The target is a restriction endonuclease domain-containing protein.

Target sequence: MCVRRFEIFADYFQFYVCDETYVTDTAALWSSDSDPMLAVGPDLIAIGTVRNMLVPVEVEILTTAPKPDADAWDQIRDCGLRLASGALIVFGCTDDPDQAERIAVPAGDYAARISHGGLNTLSEDGLDGDDRYRIQLWPGAVGPITVLKPRP

Starting minibinder: MSDKKKIAVSLTKISKDPELLKKFEELLKNNEKLKDLSSEEIAEFVQGYMEPPYKSPESQKEKLGEYYEDFMKNAVKFLEEYL

All structures and binding outcomes here come from prediction, and none from measurement.

Lys5 to Glu with Tyr54 to Pro, versus the starting design: stronger predicted binding. In the binder's first helix, Glu5 keeps the lysine's contacts with target Phe9 and Leu54 and adds Met53. In the loop after the third helix, Tyr54 lies against target Trp30, Ser31 and Ser32, whereas proline only grazes Trp30, Asp33 and Ser34. Binder Tyr68 gains a hydrogen bond to target Tyr12, though binder Thr12 and Lys13 lose polar contacts. Proline may help by stiffening the loop, but neither edit can be credited alone. This variant becomes the reference, the design that receives further edits until one improves on it.

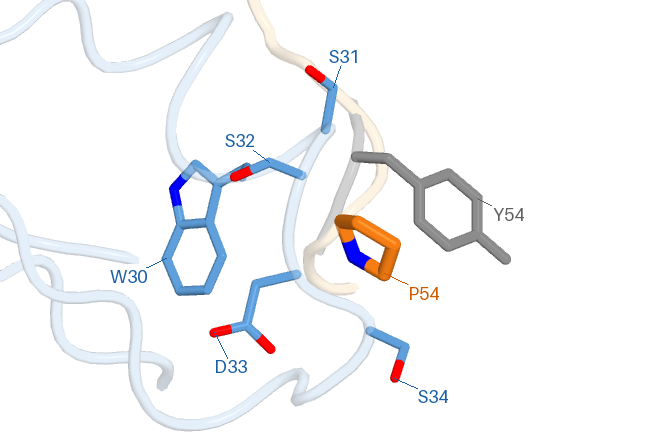
Tyr54 to Pro beside target Trp30 and Ser31 through Ser34, with the old side chain gray, the new one orange and target residues blue. These views use one predicted model apiece and draw its polar contacts as dashes; some don't hold up in repeat predictions, and the text doesn't count them.

With Lys16 to Gln installed, the binder is predicted to match the reference. Both side chains reach from the first helix to target Asp125, and glutamine adds a hydrogen bond to its backbone. Binder Lys13 also regains a salt bridge to that aspartate. Such polar gains may do little more than replace bonds to water. Lys16 stays.

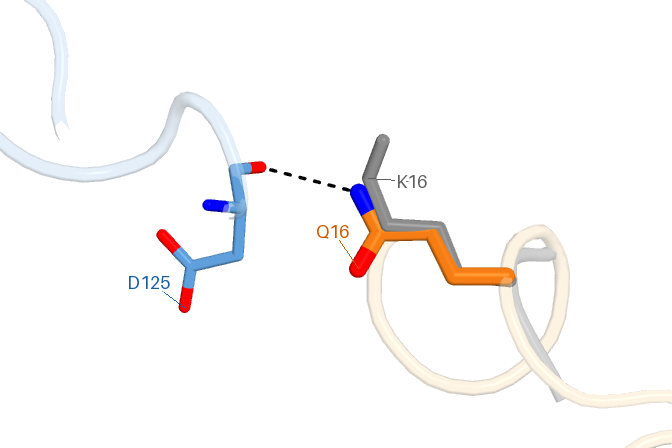
Lys16 to Gln beside target Asp125.

Relative to the reference, Tyr68 to Lys makes a poorer predicted binder. The tyrosine, in the fifth helix, hydrogen-bonds to target Tyr12, while lysine finds no lasting partner. Binder Pro53 also loses contact with target Phe13 and Trp30. A rigid ring probably positions a polar group here better than a flexible chain can, and Tyr68 is kept.

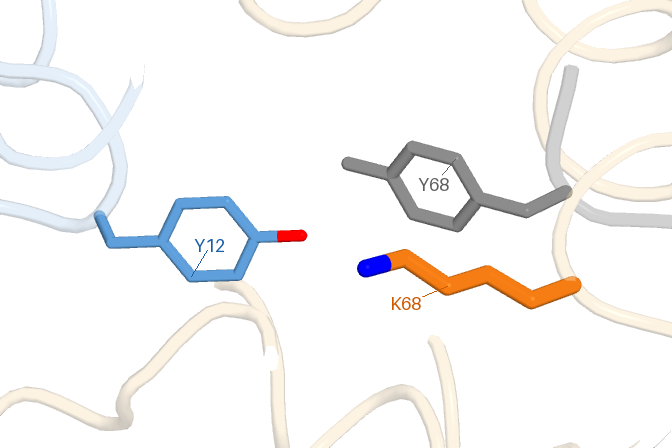
Tyr68 to Lys beside target Tyr12.

Within the binder's loop, the Glu51 to Tyr edit decreases predicted affinity and is dropped. Glutamate only brushes target Phe13, and tyrosine settles against nothing on the target. The neighboring Pro52 and Pro53 lose contact with target Phe13 and Pro36, respectively, which suggests an indirect effect on loop shape.

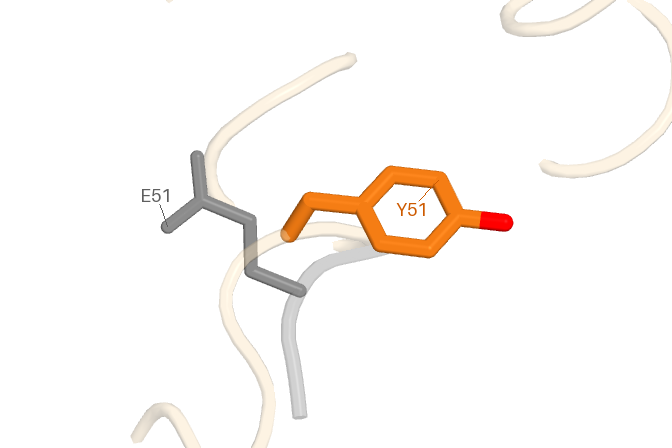
Glu51 to Tyr, with no target residue near enough to draw.

Ala8 to Met with Glu58 to Asp seems to diminish modelled affinity. In the first helix, methionine presses against target Phe9, Asn52 and Met53, which alanine scarcely reaches, but binder Val9 loses its contact with Met53. In the fourth helix, the shorter aspartate gives up the glutamate's contact with target Ala27. Crowding at position 8 is plausible, although the two effects cannot be separated. Neither edit is kept.

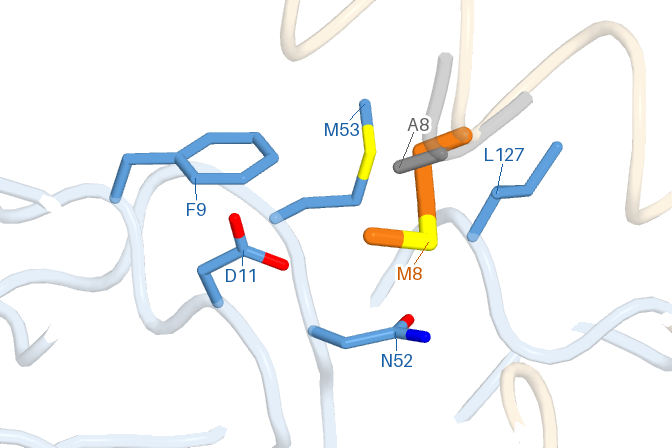
Ala8 to Met among target Phe9, Asp11, Asn52, Met53 and Leu127.

Ala8 to Gly with Phe45 to Leu, versus the reference: weaker predicted binding. Glycine, like alanine, only skims target Asn52, Met53 and Leu127. In the third helix, leucine loses the phenylalanine's faint contact with target Tyr12. Glycine may loosen its helix, or removing the ring may disturb the binder's own packing. Both edits are discarded.

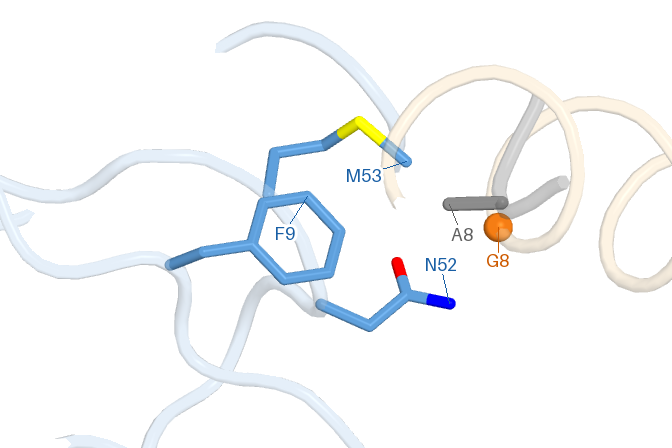
Ala8 to Gly beside target Phe9, Asn52 and Met53.

With Glu51 to Val installed, the design is expected to be an inferior binder. Valine loses the light touch on target Phe13, and binder Pro53 also parts from that ring, despite new hydrogen bonds elsewhere. Since two quite different uncharged replacements both fare worse, glutamate may support the loop through its charge or backbone preferences. It remains in place.

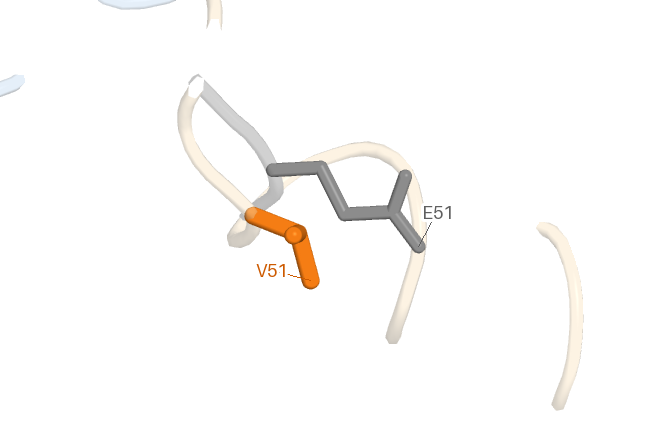
Glu51 to Val, with no target residue within drawing distance.

Relative to the reference, Lys4 to Phe with Pro54 to Val gives a poorer predicted binder. Lys4, in the first helix, hydrogen-bonds to the backbone and side chain of target Thr94 and forms a salt bridge with Asp95. Phenylalanine still rests against target Phe9 and Thr94 but cannot make those polar bonds. Valine, like proline, grazes target Trp30, yet constrains the loop less. Either loss could matter, and the reference stands.

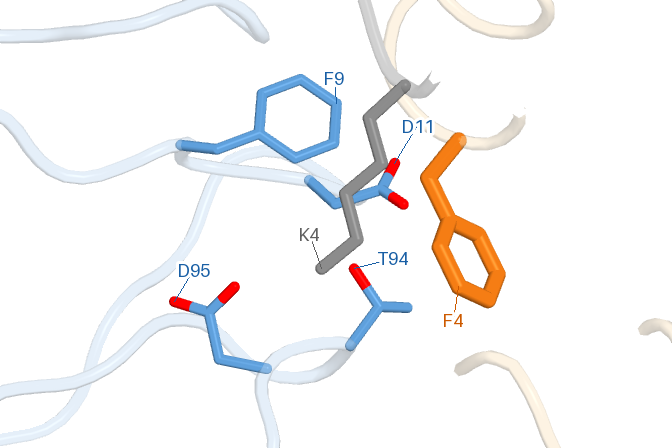
Lys4 to Phe among target Phe9, Asp11, Thr94 and Asp95.

Within the loop, the Pro52 to Gly edit does not appreciably alter predicted affinity. Proline lies against target Phe13, whereas glycine makes only glancing contact with that ring and Tyr12. Binder Met50 now meets Phe13 and may compensate. The edit is not carried forward.

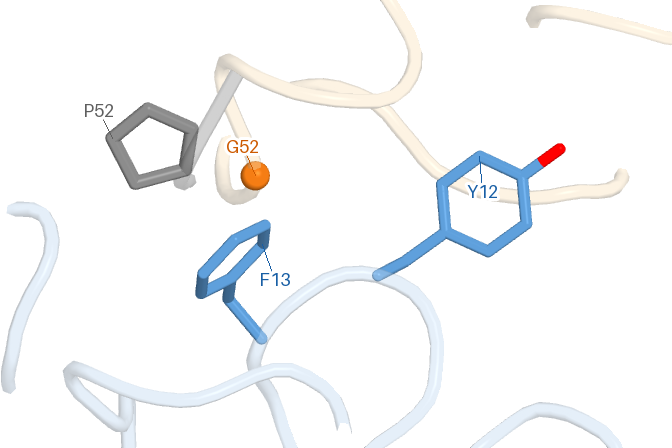
Pro52 to Gly beside target Tyr12 and Phe13.

Glu58 to Ala seems to leave computed affinity intact. Shortening the side chain removes its contact with target Ala27, which therefore appears dispensable. Elsewhere, binder Thr12 and Lys13 recover polar bonds to target Asn52 and Asp125, while binder Tyr49 loses its hydrogen bond to target Asp11. The reference keeps Glu58.

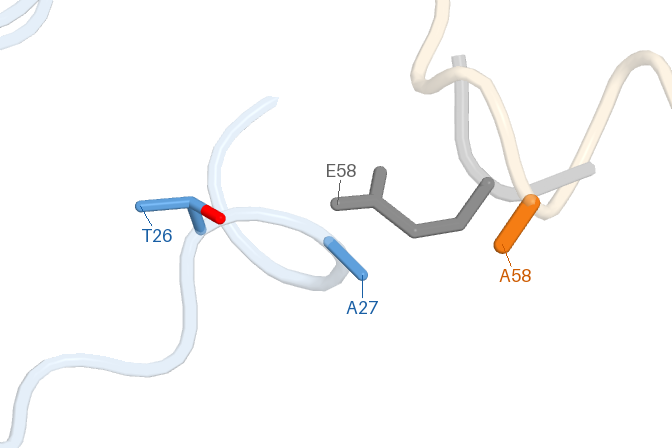
Glu58 to Ala beside target Thr26 and Ala27.

Phe45 to Gln, versus the reference: much weaker predicted binding. Glutamine loses a marginal contact with target Tyr12, too little to explain so large a drop. The phenylalanine may instead brace the binder's fold behind the interface, a role that a polar amide would fill poorly. The earlier variant containing Leu45 is consistent with this reading, and Phe45 stays.

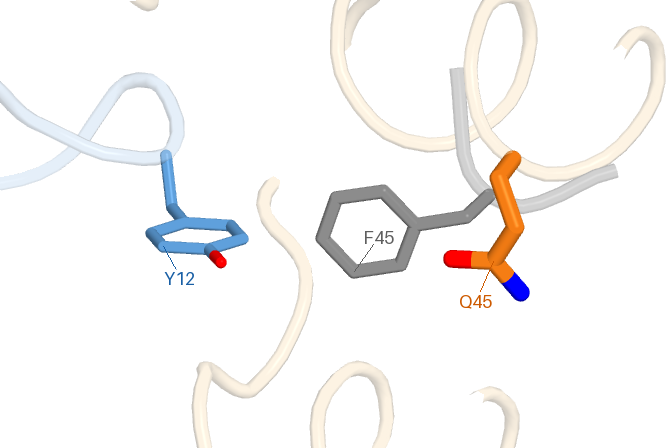
Phe45 to Gln beside target Tyr12.

With Glu5 to Trp and Gln60 to Tyr installed, the design is predicted to be an equivalent binder. Tryptophan retains contact with target Phe9 and Leu54 but not Met53. In the fourth helix, tyrosine leans on target Tyr12 just as glutamine does. The larger rings find no new partners, and neither is adopted.

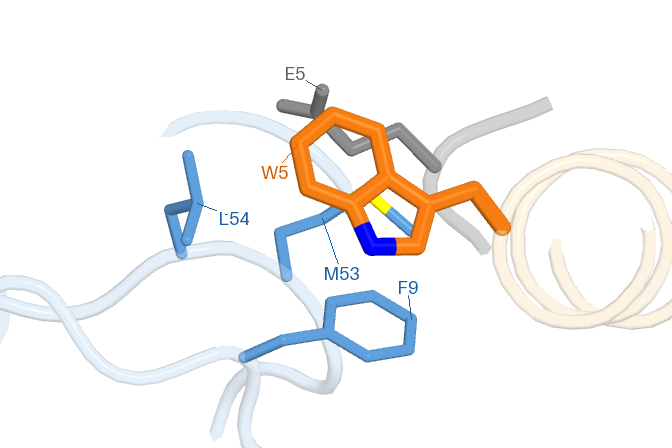
Glu5 to Trp beside target Phe9, Met53 and Leu54.

Relative to the reference, Ser56 to Ile makes a far poorer predicted binder. The serine, at the end of the loop, lightly touches target Ala27. Isoleucine lodges against target Tyr12 instead, and the binder sits differently on the target, with Glu5, Pro53 and Glu58 losing contact with target Leu54, Phe13 and Ala27, respectively. A bulky, branched residue probably does not fit the original arrangement. Ser56 is retained.

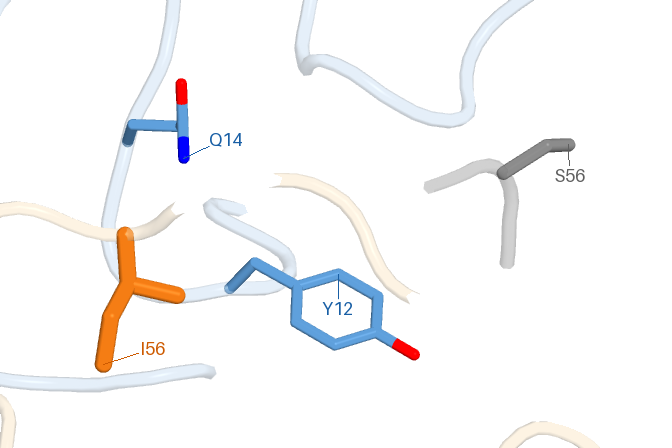
Ser56 to Ile near target Tyr12 and Gln14, with the old binder superposed on the new pose.

Within the fourth helix, the Glu58 to Leu edit leaves predicted affinity about the same. Leucine has only slight contact with target Ala27, where glutamate sits more closely. As with alanine, first-helix contacts are exchanged without net benefit, suggesting that position 58 needs neither charge nor length. The reference is unchanged.

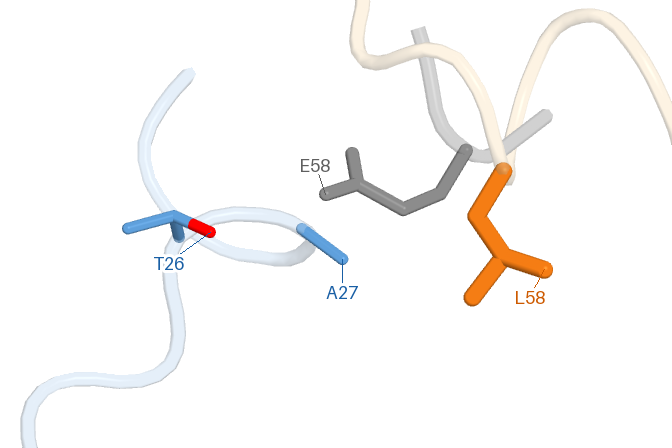
Glu58 to Leu beside target Thr26 and Ala27.

Pro57 to Thr appears to preserve modelled affinity. Proline, at the start of the fourth helix, nestles among target Tyr12, Gln14 and Cys93, while threonine meets Trp30 instead. Nearby binder residues also lose contacts, so the contacts do not readily explain this tolerance. Pro57 stays.

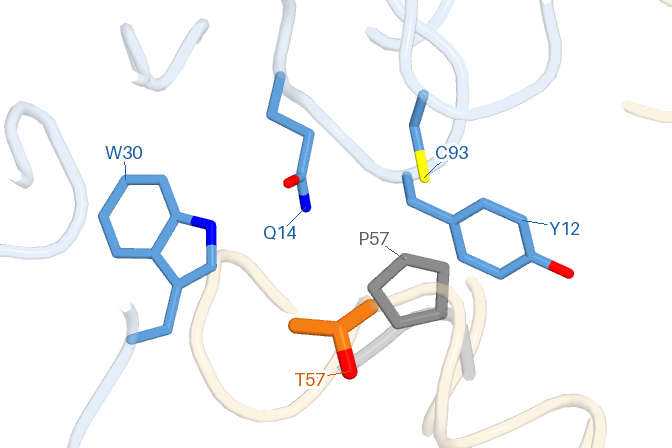
Pro57 to Thr among target Tyr12, Gln14, Trp30 and Cys93.

Ser56 to Gly with Gln60 to Asn, versus the reference: equivalent predicted binding. Glycine trades a faint contact with target Ala27 for equally faint ones with Tyr12 and Gln14. Asparagine stays against target Tyr12 and adds a hydrogen bond to it. The result fits a preference for small residues at position 56, though the edits could offset each other. Neither is carried forward.

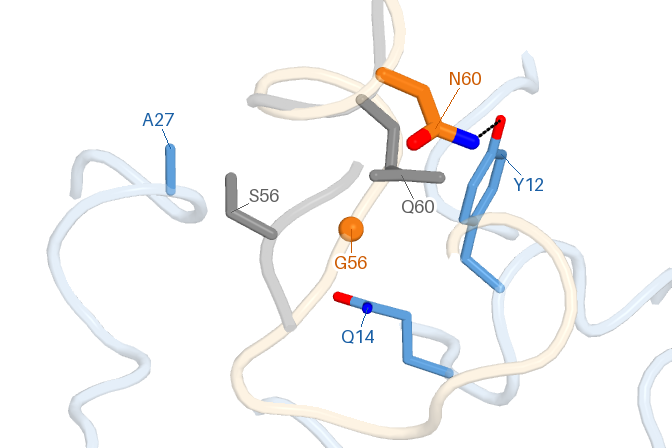
Gln60 to Asn and Ser56 to Gly near target Tyr12, Gln14 and Ala27.

With Ala8 to Ser installed, the design is predicted to be a superior binder. Where alanine hardly reaches the target, serine sits against target Asn52 and hydrogen-bonds to its backbone. Binder Thr12 also bonds to Asn52, and Lys13 regains target Asp125 and Leu127, while some other contacts lapse. The same recoveries accompany the Ala58 and Leu58 variants without improvement, so the small, well-placed hydroxyl is the likelier cause. This variant becomes the reference.

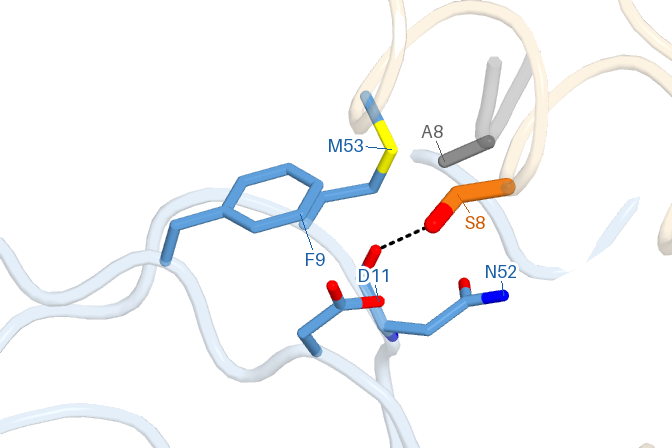
Ala8 to Ser among target Phe9, Asp11, Asn52 and Met53.

Relative to the new reference, Lys4 to Ser with Met50 to Phe makes a far poorer predicted binder. Ser4 still touches target Phe9 but loses the hydrogen bonds to Thr94 and the salt bridge to Asp95. In the third helix, Phe50 rests against target Phe13 as methionine does. The missing lysine is the more evident explanation, although the added ring may contribute. Both edits are dropped.

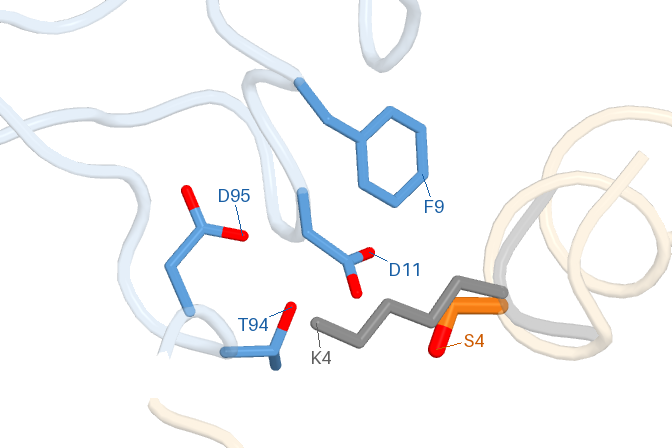
Lys4 to Ser among target Phe9, Asp11, Thr94 and Asp95.

The best design overall carries Lys5 to Glu, Ala8 to Ser and Tyr54 to Pro. Its interface is modelled with confidence, and it is predicted to bind more strongly than the starting design.

Final sequence: MSDKEKISVSLTKISKDPELLKKFEELLKNNEKLKDLSSEEIAEFVQGYMEPPPKSPESQKEKLGEYYEDFMKNAVKFLEEYL

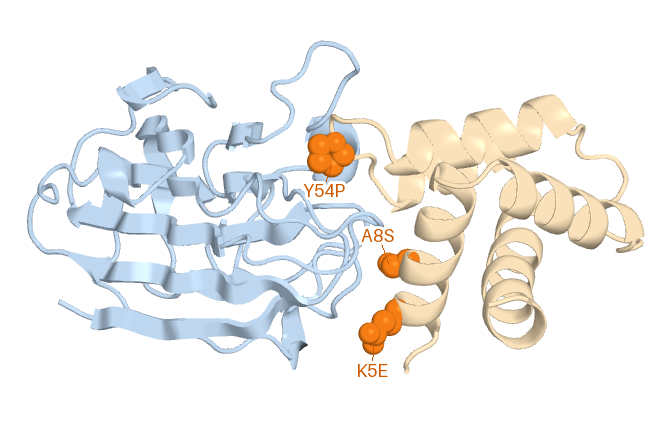
The final complex, with the target pale blue, the binder pale orange and the side chains that differ from the start as orange spheres.

The predictions favor a first helix that places polar groups precisely: Lys4 for target Thr94 and Asp95, and the small hydroxyl of Ser8, accompanied by Thr12, for target Asn52. Beside them, Glu5 and Val9 together cover target Phe9, Met53 and Leu127. A second patch centers on target Tyr12, Phe13 and Trp30, met by binder Tyr49, Met50, the loop prolines at 53 and 54, and a hydrogen-bonding Tyr68. The predictions also favor an aromatic Phe45, an acidic Glu51 and a small residue at 56, even though these make little direct contact.

They disfavor a polar replacement for Phe45, branched bulk at 56, hydrophobic residues at 51 and lysine at 68. On the less certain evidence of paired edits, they also argue against replacing Lys4 or putting methionine or glycine at 8. Binder positions 16, 52, 57 and 58 tolerate the single edits tried, and 5 and 60 accept aromatic rings together, but none of these substitutions improves predicted binding.